User: What is the starting design, and how does it sit on its target?

The target, a bacterial ArsR family transcriptional regulator: MSKEEKIMTLHPQGKAGVNILKRRYDFIKDFFLKIVQEHGTITFEKLGDMAVDQLTESFDGKVLWYIVTVKLDLEVRGIIERIPKTSPHQLRMKN

The starting minibinder: MLRREVRRLIREAERAVRRMLRAGARRPTREAKEATIRALDFYQEHINGDVMGAPGDPDAARIRELLREV

Modelled complex:
Amino acid sequence: MSKEEKIMTLHPQGKAGVNILKRRYDFIKDFFLKIVQEHGTITFEKLGDMAVDQLTESFDGKVLWYIVTVKLDLEVRGIIERIPKTSPHQLRMKN
Amino acid sequence: MLRREVRRLIREAERAVRRMLRAGARRPTREAKEATIRALDFYQEHINGDVMGAPGDPDAARIRELLREV
Repeated sequence: MSKEEKIMTLHPQGKAGVNILKRRYDFIKDFFLKIVQEHGTITFEKLGDMAVDQLTESFDGKVLWYIVTVKLDLEVRGIIERIPKTSPHQLRMKN
Repeated sequence: MLRREVRRLIREAERAVRRMLRAGARRPTREAKEATIRALDFYQEHINGDVMGAPGDPDAARIRELLREV
């Protein structure tokens, strides 16, 4: 039985998040924030594409699933935000 | 019309993922990645920004299954 630390992710509107290994959460979060900070704003499509291309070889989980899960958590925590009324869907650091 | 379009994108992604799995690909094919991202992005843009939090939506459920493969 693994004794690795887990984190319960936050979910919008008080819905239940998911209990995932913290090392996986931190890995995806670090990537996510690095990319958003480097770009200022980035479309979700571009971020997802970069994540699959760059992380598939080194990450021990399904990249897009974790990207979506962590995105929602970071939005609820107020760390990133979806830019309202944009098409395509764009993200930035929340100030 | 938006539901019709997202369902078309989901079907395209499902076909691409099936081809990927039948081929025994050890990593996501470009076809499966691009089709899945298109379906996911369209859903989040036009239907519900919270694909993970829509348990009663069969379109969201199909997208969540795609995310388990890519």

Advisor: Its second helix lies against the target's helices. Binder I37 touches target E45, D49 and L64, while binder L40 meets F44 and V68. Salt bridges join binder R27 to target E57, K33 to D49 and D53, and E45 to R82. From the third helix, binder L67 covers target L64 and W65. All structures and outcomes here are computed, and none is confirmed by experiment.

User: What does the replacement R26P do?

Advisor: It ranks worse than the start, which remains the template. Neither residue at this loop position holds a contact with the target. Proline restricts the backbone, so the effect may be indirect.

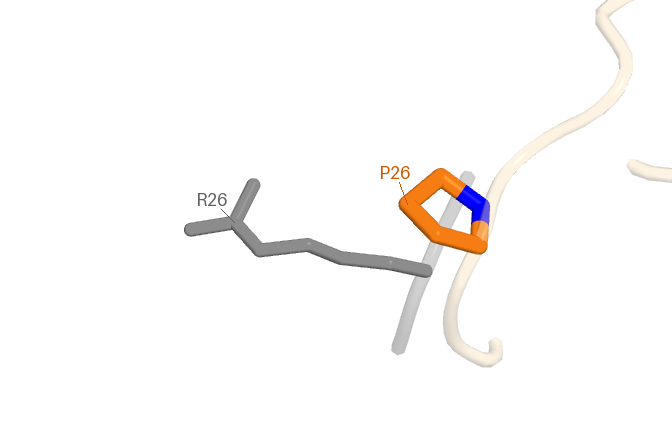
R26P, with the old side chain gray and the new one orange; target residues, blue in close-ups, are too distant to appear. The close-ups each come from a single predicted structure, whose polar contacts are dashed; only those that persist from model to model count as bonds in the text.

User: And M1S?

Advisor: The predicted effect is positive, and M1S enters the template. Neither methionine nor serine engages the target from the binder's tip. Binder R27 gains a contact with target T56, though the link to so distant a replacement is unclear.

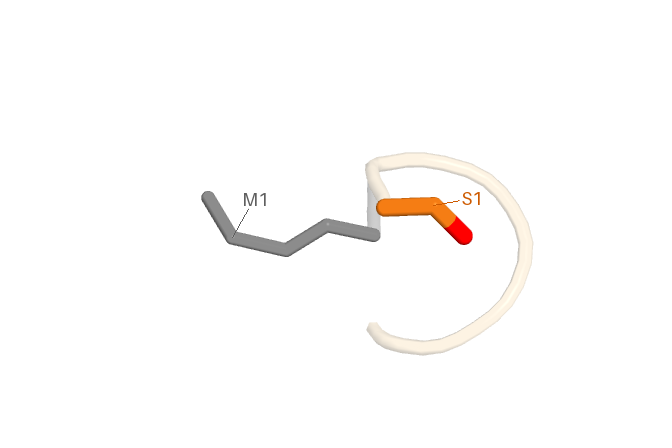
M1S, with no target residue nearby.

User: What about R26P on this template?

Advisor: It comes out far behind in the prediction. R26 has no lasting target contact to lose, yet with proline the binder cannot be placed reliably. The contacts do not explain this.

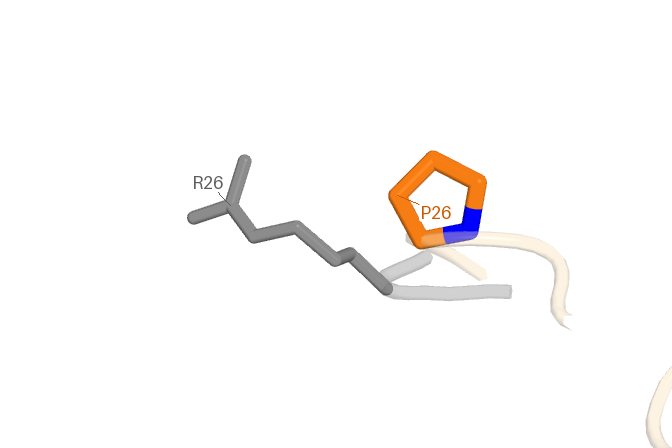
R26P, with no target residue in range.

User: Suppose the trial is R26P/N48S/E69Q.

Advisor: It ranks worse. Binder positions 26 and 48 stay clear of the target, and Q69 grazes target K62 as E69 does. Binder D50 gains target H11, but binder R27 loses T56 and binder E45 loses P88. No single replacement can be blamed.

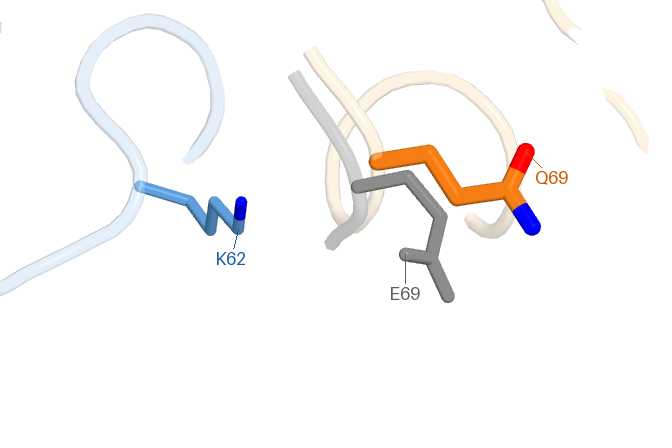
E69Q beside target K62.

User: How does Q44Y fare?

Advisor: Predicted binding is reduced. Binder Q44, on the second helix, rests against target F44 and H89 and has a backbone hydrogen bond with R82. Tyrosine keeps H89 and hydrogen-bonds to target K71 and E75, but gives up F44 and R82, while binder E45 loses target P88. The bulkier ring apparently gains less than it displaces.

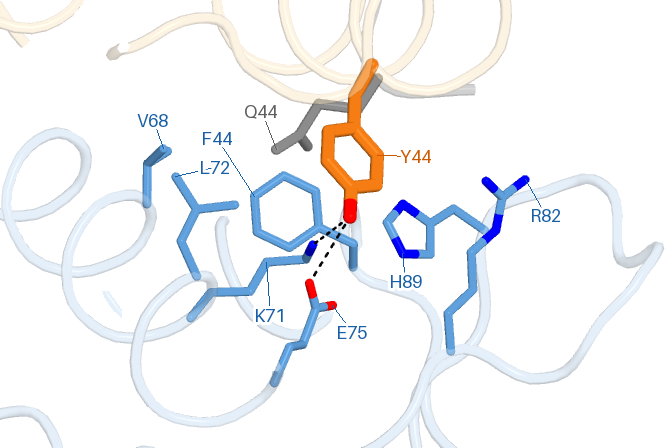
Q44Y among target F44, K71, E75, R82 and H89.

User: What happens with I37R?

Advisor: It is predicted to destabilize the complex greatly, leaving no dependable arrangement. Binder I37 fits against target E45, G48, D49 and L64. The acidic neighbors might seem to invite arginine, but the spot probably needs a compact nonpolar side chain.

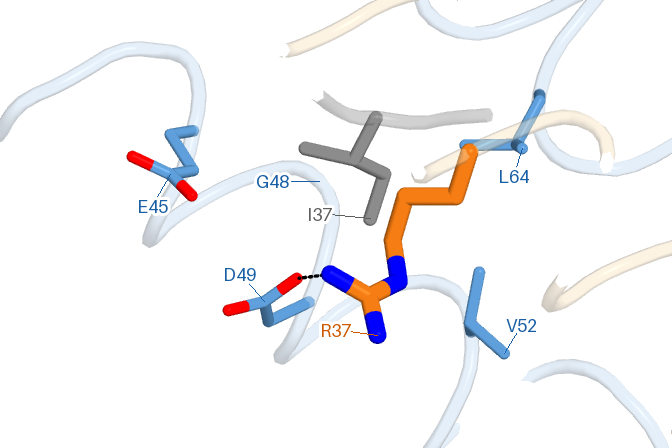
I37R near target E45, G48, D49 and L64.

User: And I37N/L40W/Q44D together?

Advisor: The predicted effect is strongly negative, and the binder's position becomes uncertain. Along the second helix, polar asparagine replaces I37, bulky tryptophan replaces the leucine lying against target F44 and V68, and Q44 becomes shorter and charged. Any of these could spoil the fit.

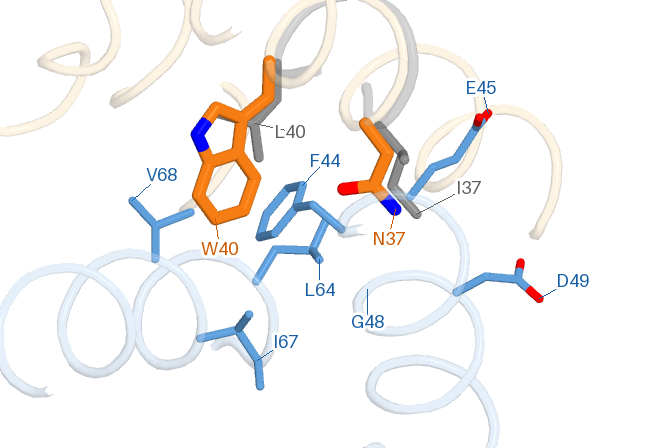
I37N/L40W overlaid on the template's pose, near target F44, L64 and V68.

User: What does E45I/G49Y/R68Q do?

Advisor: It comes out behind in the prediction. Binder I45 still touches target S87 and P88, but cannot make glutamate's salt bridge to R82 or its hydrogen bonds to S87 and the H89 backbone. Binder Y49 reaches well beyond glycine, hydrogen-bonding to target K71 and E75, and binder Q68 trades a faint K62 contact for W65. These gains may not cover the lost polar bonds.

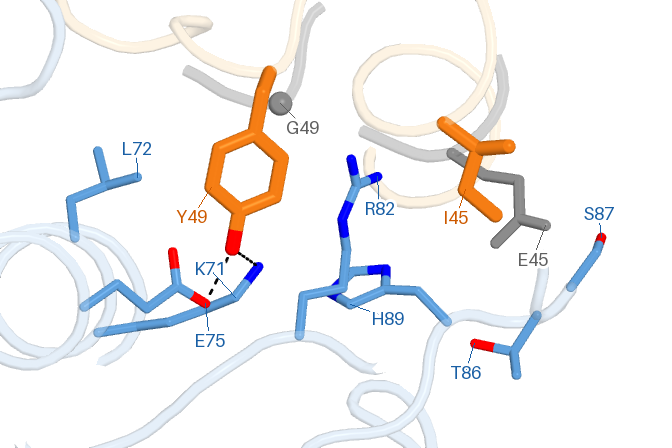
E45I/G49Y with target K71, E75, R82, S87 and H89.

User: What about E45D/D50E/E69M?

Advisor: Predicted binding is greatly reduced. Binder D45 keeps the bridge to target R82 but, being shorter, loses S87, P88 and H89. In the loop, binder E50 leaves target P12 for H11 and a salt bridge with K15, while binder M69 still only brushes K62. Charge alone may be insufficient at position 45, though this trial does not isolate it.

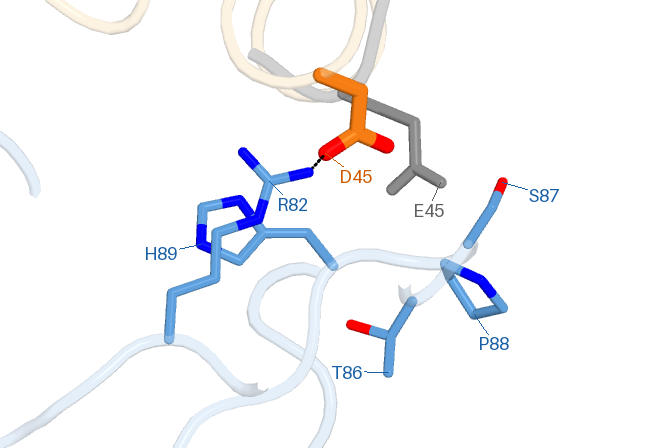
E45D beside target R82, S87, P88 and H89.

User: How does L67Y do?

Advisor: It ranks far worse, with no trustworthy placement. Binder L67 nestles against target L64 and W65, and a larger ring with a polar tip probably suits that hydrophobic patch poorly.

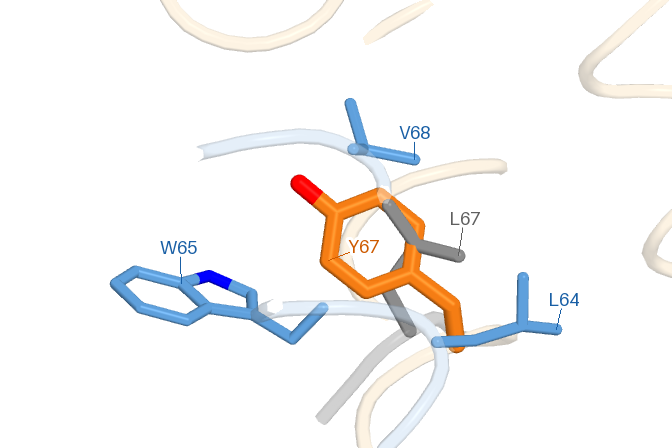
L67Y against target L64, W65 and V68.

User: And Q44S?

Advisor: The predicted effect is strongly negative, and the docking is no longer clear. Serine is polar too, but probably too short to reach target F44 and H89. Since tyrosine also falls behind, glutamine's size and shape seem to matter.

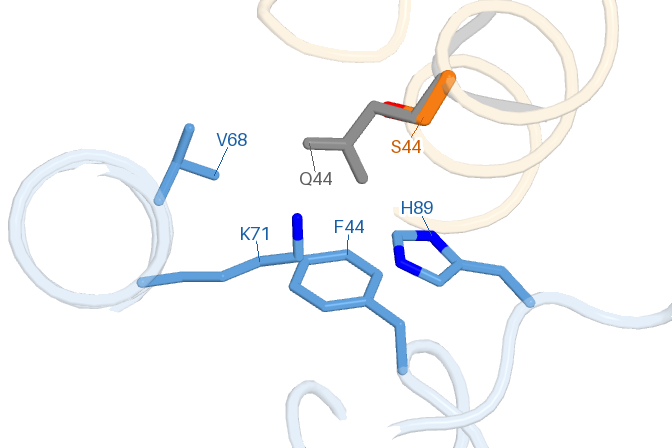
Q44S overlaid on the template's pose, near target F44 and H89.

User: What comes of R27K/Q44L/V70K?

Advisor: It is predicted to destabilize the complex severely, with no settled pose. Lysine retains the charge with which binder R27 pairs with target E57, but leucine lacks Q44's amide, and K70 puts a charge where valine touches target L64. Their separate effects are unknown.

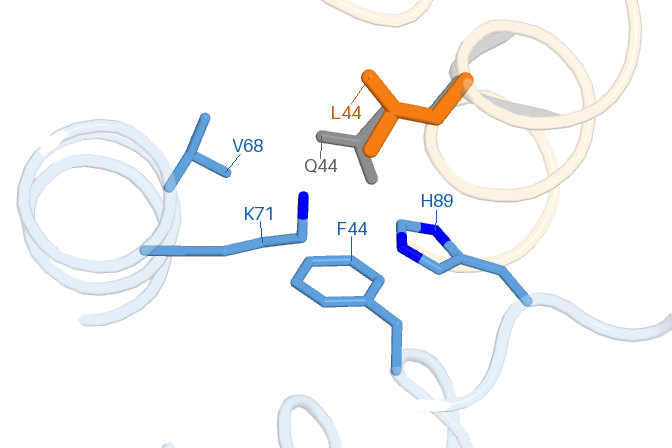
Q44L overlaid on the template's pose, near target F44, V68 and H89.

User: What about V6A/R26P/E69Q?

Advisor: It comes out far ahead in the prediction and becomes the template. None of the new residues holds a target contact, and position 69 loses its light touch on target K62. Instead, the pose shifts: binder T36 gains target L64, and binder E34 meets target E45 while nearing the like-charged D49. Binder R27 leaves target T56 and E57, and binder I37 leaves D49.

The effect looks indirect. R26P and E69Q also appear in trials that rank worse, but V6A, in the first helix, is never tried alone, so the credit belongs to the combination.

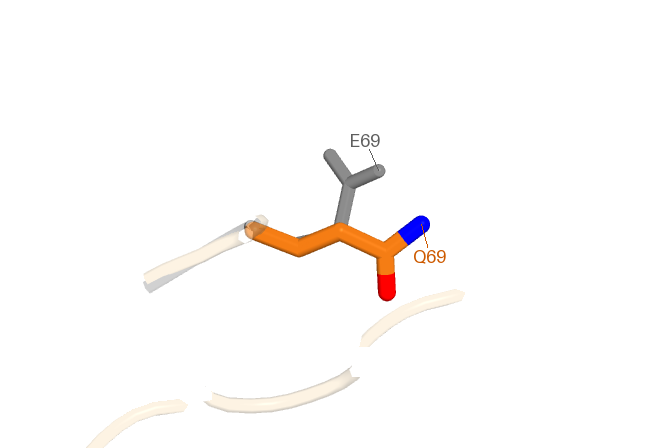
E69Q, with the old binder overlaid on the new pose and no target residue nearby.

User: How does R30Q/K33M/H46Y fare?

Advisor: Predicted binding is sharply reduced, and the binder has no reliable position. Methionine cannot form binder K33's salt bridges to target D49 and D53. That is a plausible cause, since binder R30 only skims D49 and H46 only skims Q13 and K15, but it is not isolated.

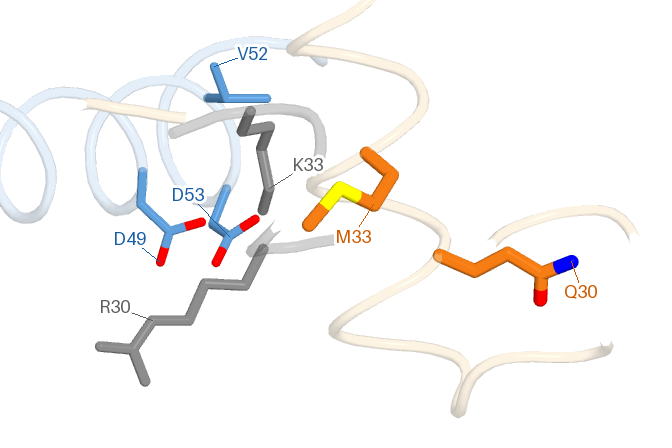
K33M/R30Q overlaid on the template's pose, near target D49, V52 and D53.

User: And S1G/A32V/E65R?

Advisor: Predicted binding is essentially unchanged, so the template stays. These positions do not engage the target before or after. Elsewhere, binder L40 gains target W65 and binder V70 gains L64, while binder L67 loses K62 and binder E34 moves away from D49, changes that may offset one another.

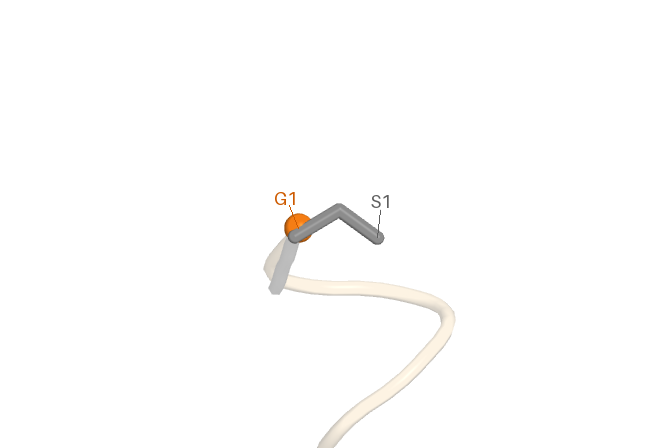
S1G, away from any target residue.

User: What does E34Q/I47Y/D50V do?

Advisor: It ranks far worse. Binder Q34 keeps the contact with target E45 and removes the like-charge pairing with D49, which now forms a salt bridge with binder R30. Binder Y47 loses isoleucine's faint contact with target K15, and binder V50 touches V18 as aspartate does. The charges look more favorable, so the contacts leave this large drop unexplained.

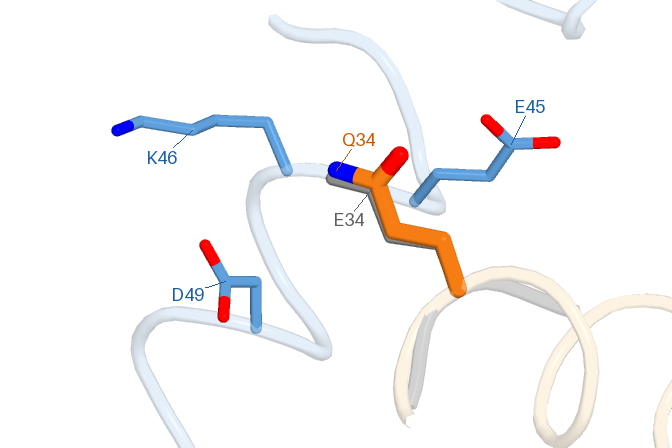
E34Q near target E45, K46 and D49.

User: Which design is best overall, and what does this target want from a binder?

Advisor: The best carries M1S/V6A/R26P/E69Q and ranks far better than the start, with a confidently predicted interface.

Its sequence: SLRREARRLIREAERAVRRMLRAGAPRPTREAKEATIRALDFYQEHINGDVMGAPGDPDAARIRELLRQV

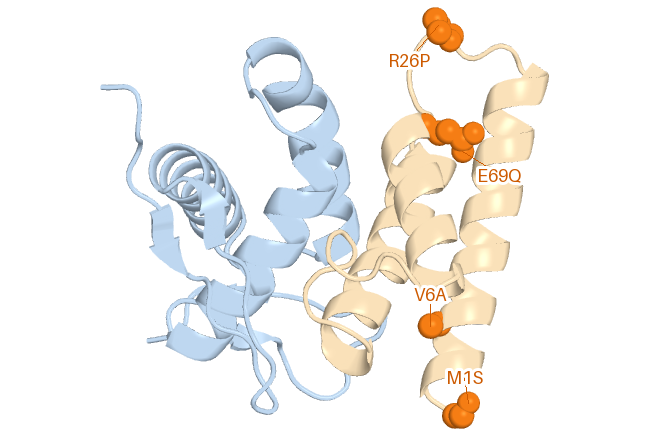
The whole final complex, with the target pale blue, the binder pale orange and side chains that differ from the start as orange spheres.

The predictions favor a second helix with a nonpolar center. Binder I37 and L40, helped by T36, cover the patch formed by target F44, L64 and V68. Binder L67 adds contacts with target L64 and W65, and M52 also meets W65.

Around that center, they favor complementary charges: binder K33 for target D49 and D53, binder D41 for K71, and binder E45 for R82. Glutamine suits binder position 44, where in the shifted pose it hydrogen-bonds to target W65 and T69, although its alternatives are tried only before the shift.

They disfavor arginine at binder position 37, tyrosine at 67, and either tyrosine or serine at 44. Removing the charge at 33, or shortening or neutralizing E45, also looks risky, on evidence from combined replacements only. Extra contacts do not guarantee better predicted binding, and the gains here come from positions with little or no target contact, whose effect can depend on the replacements that accompany them.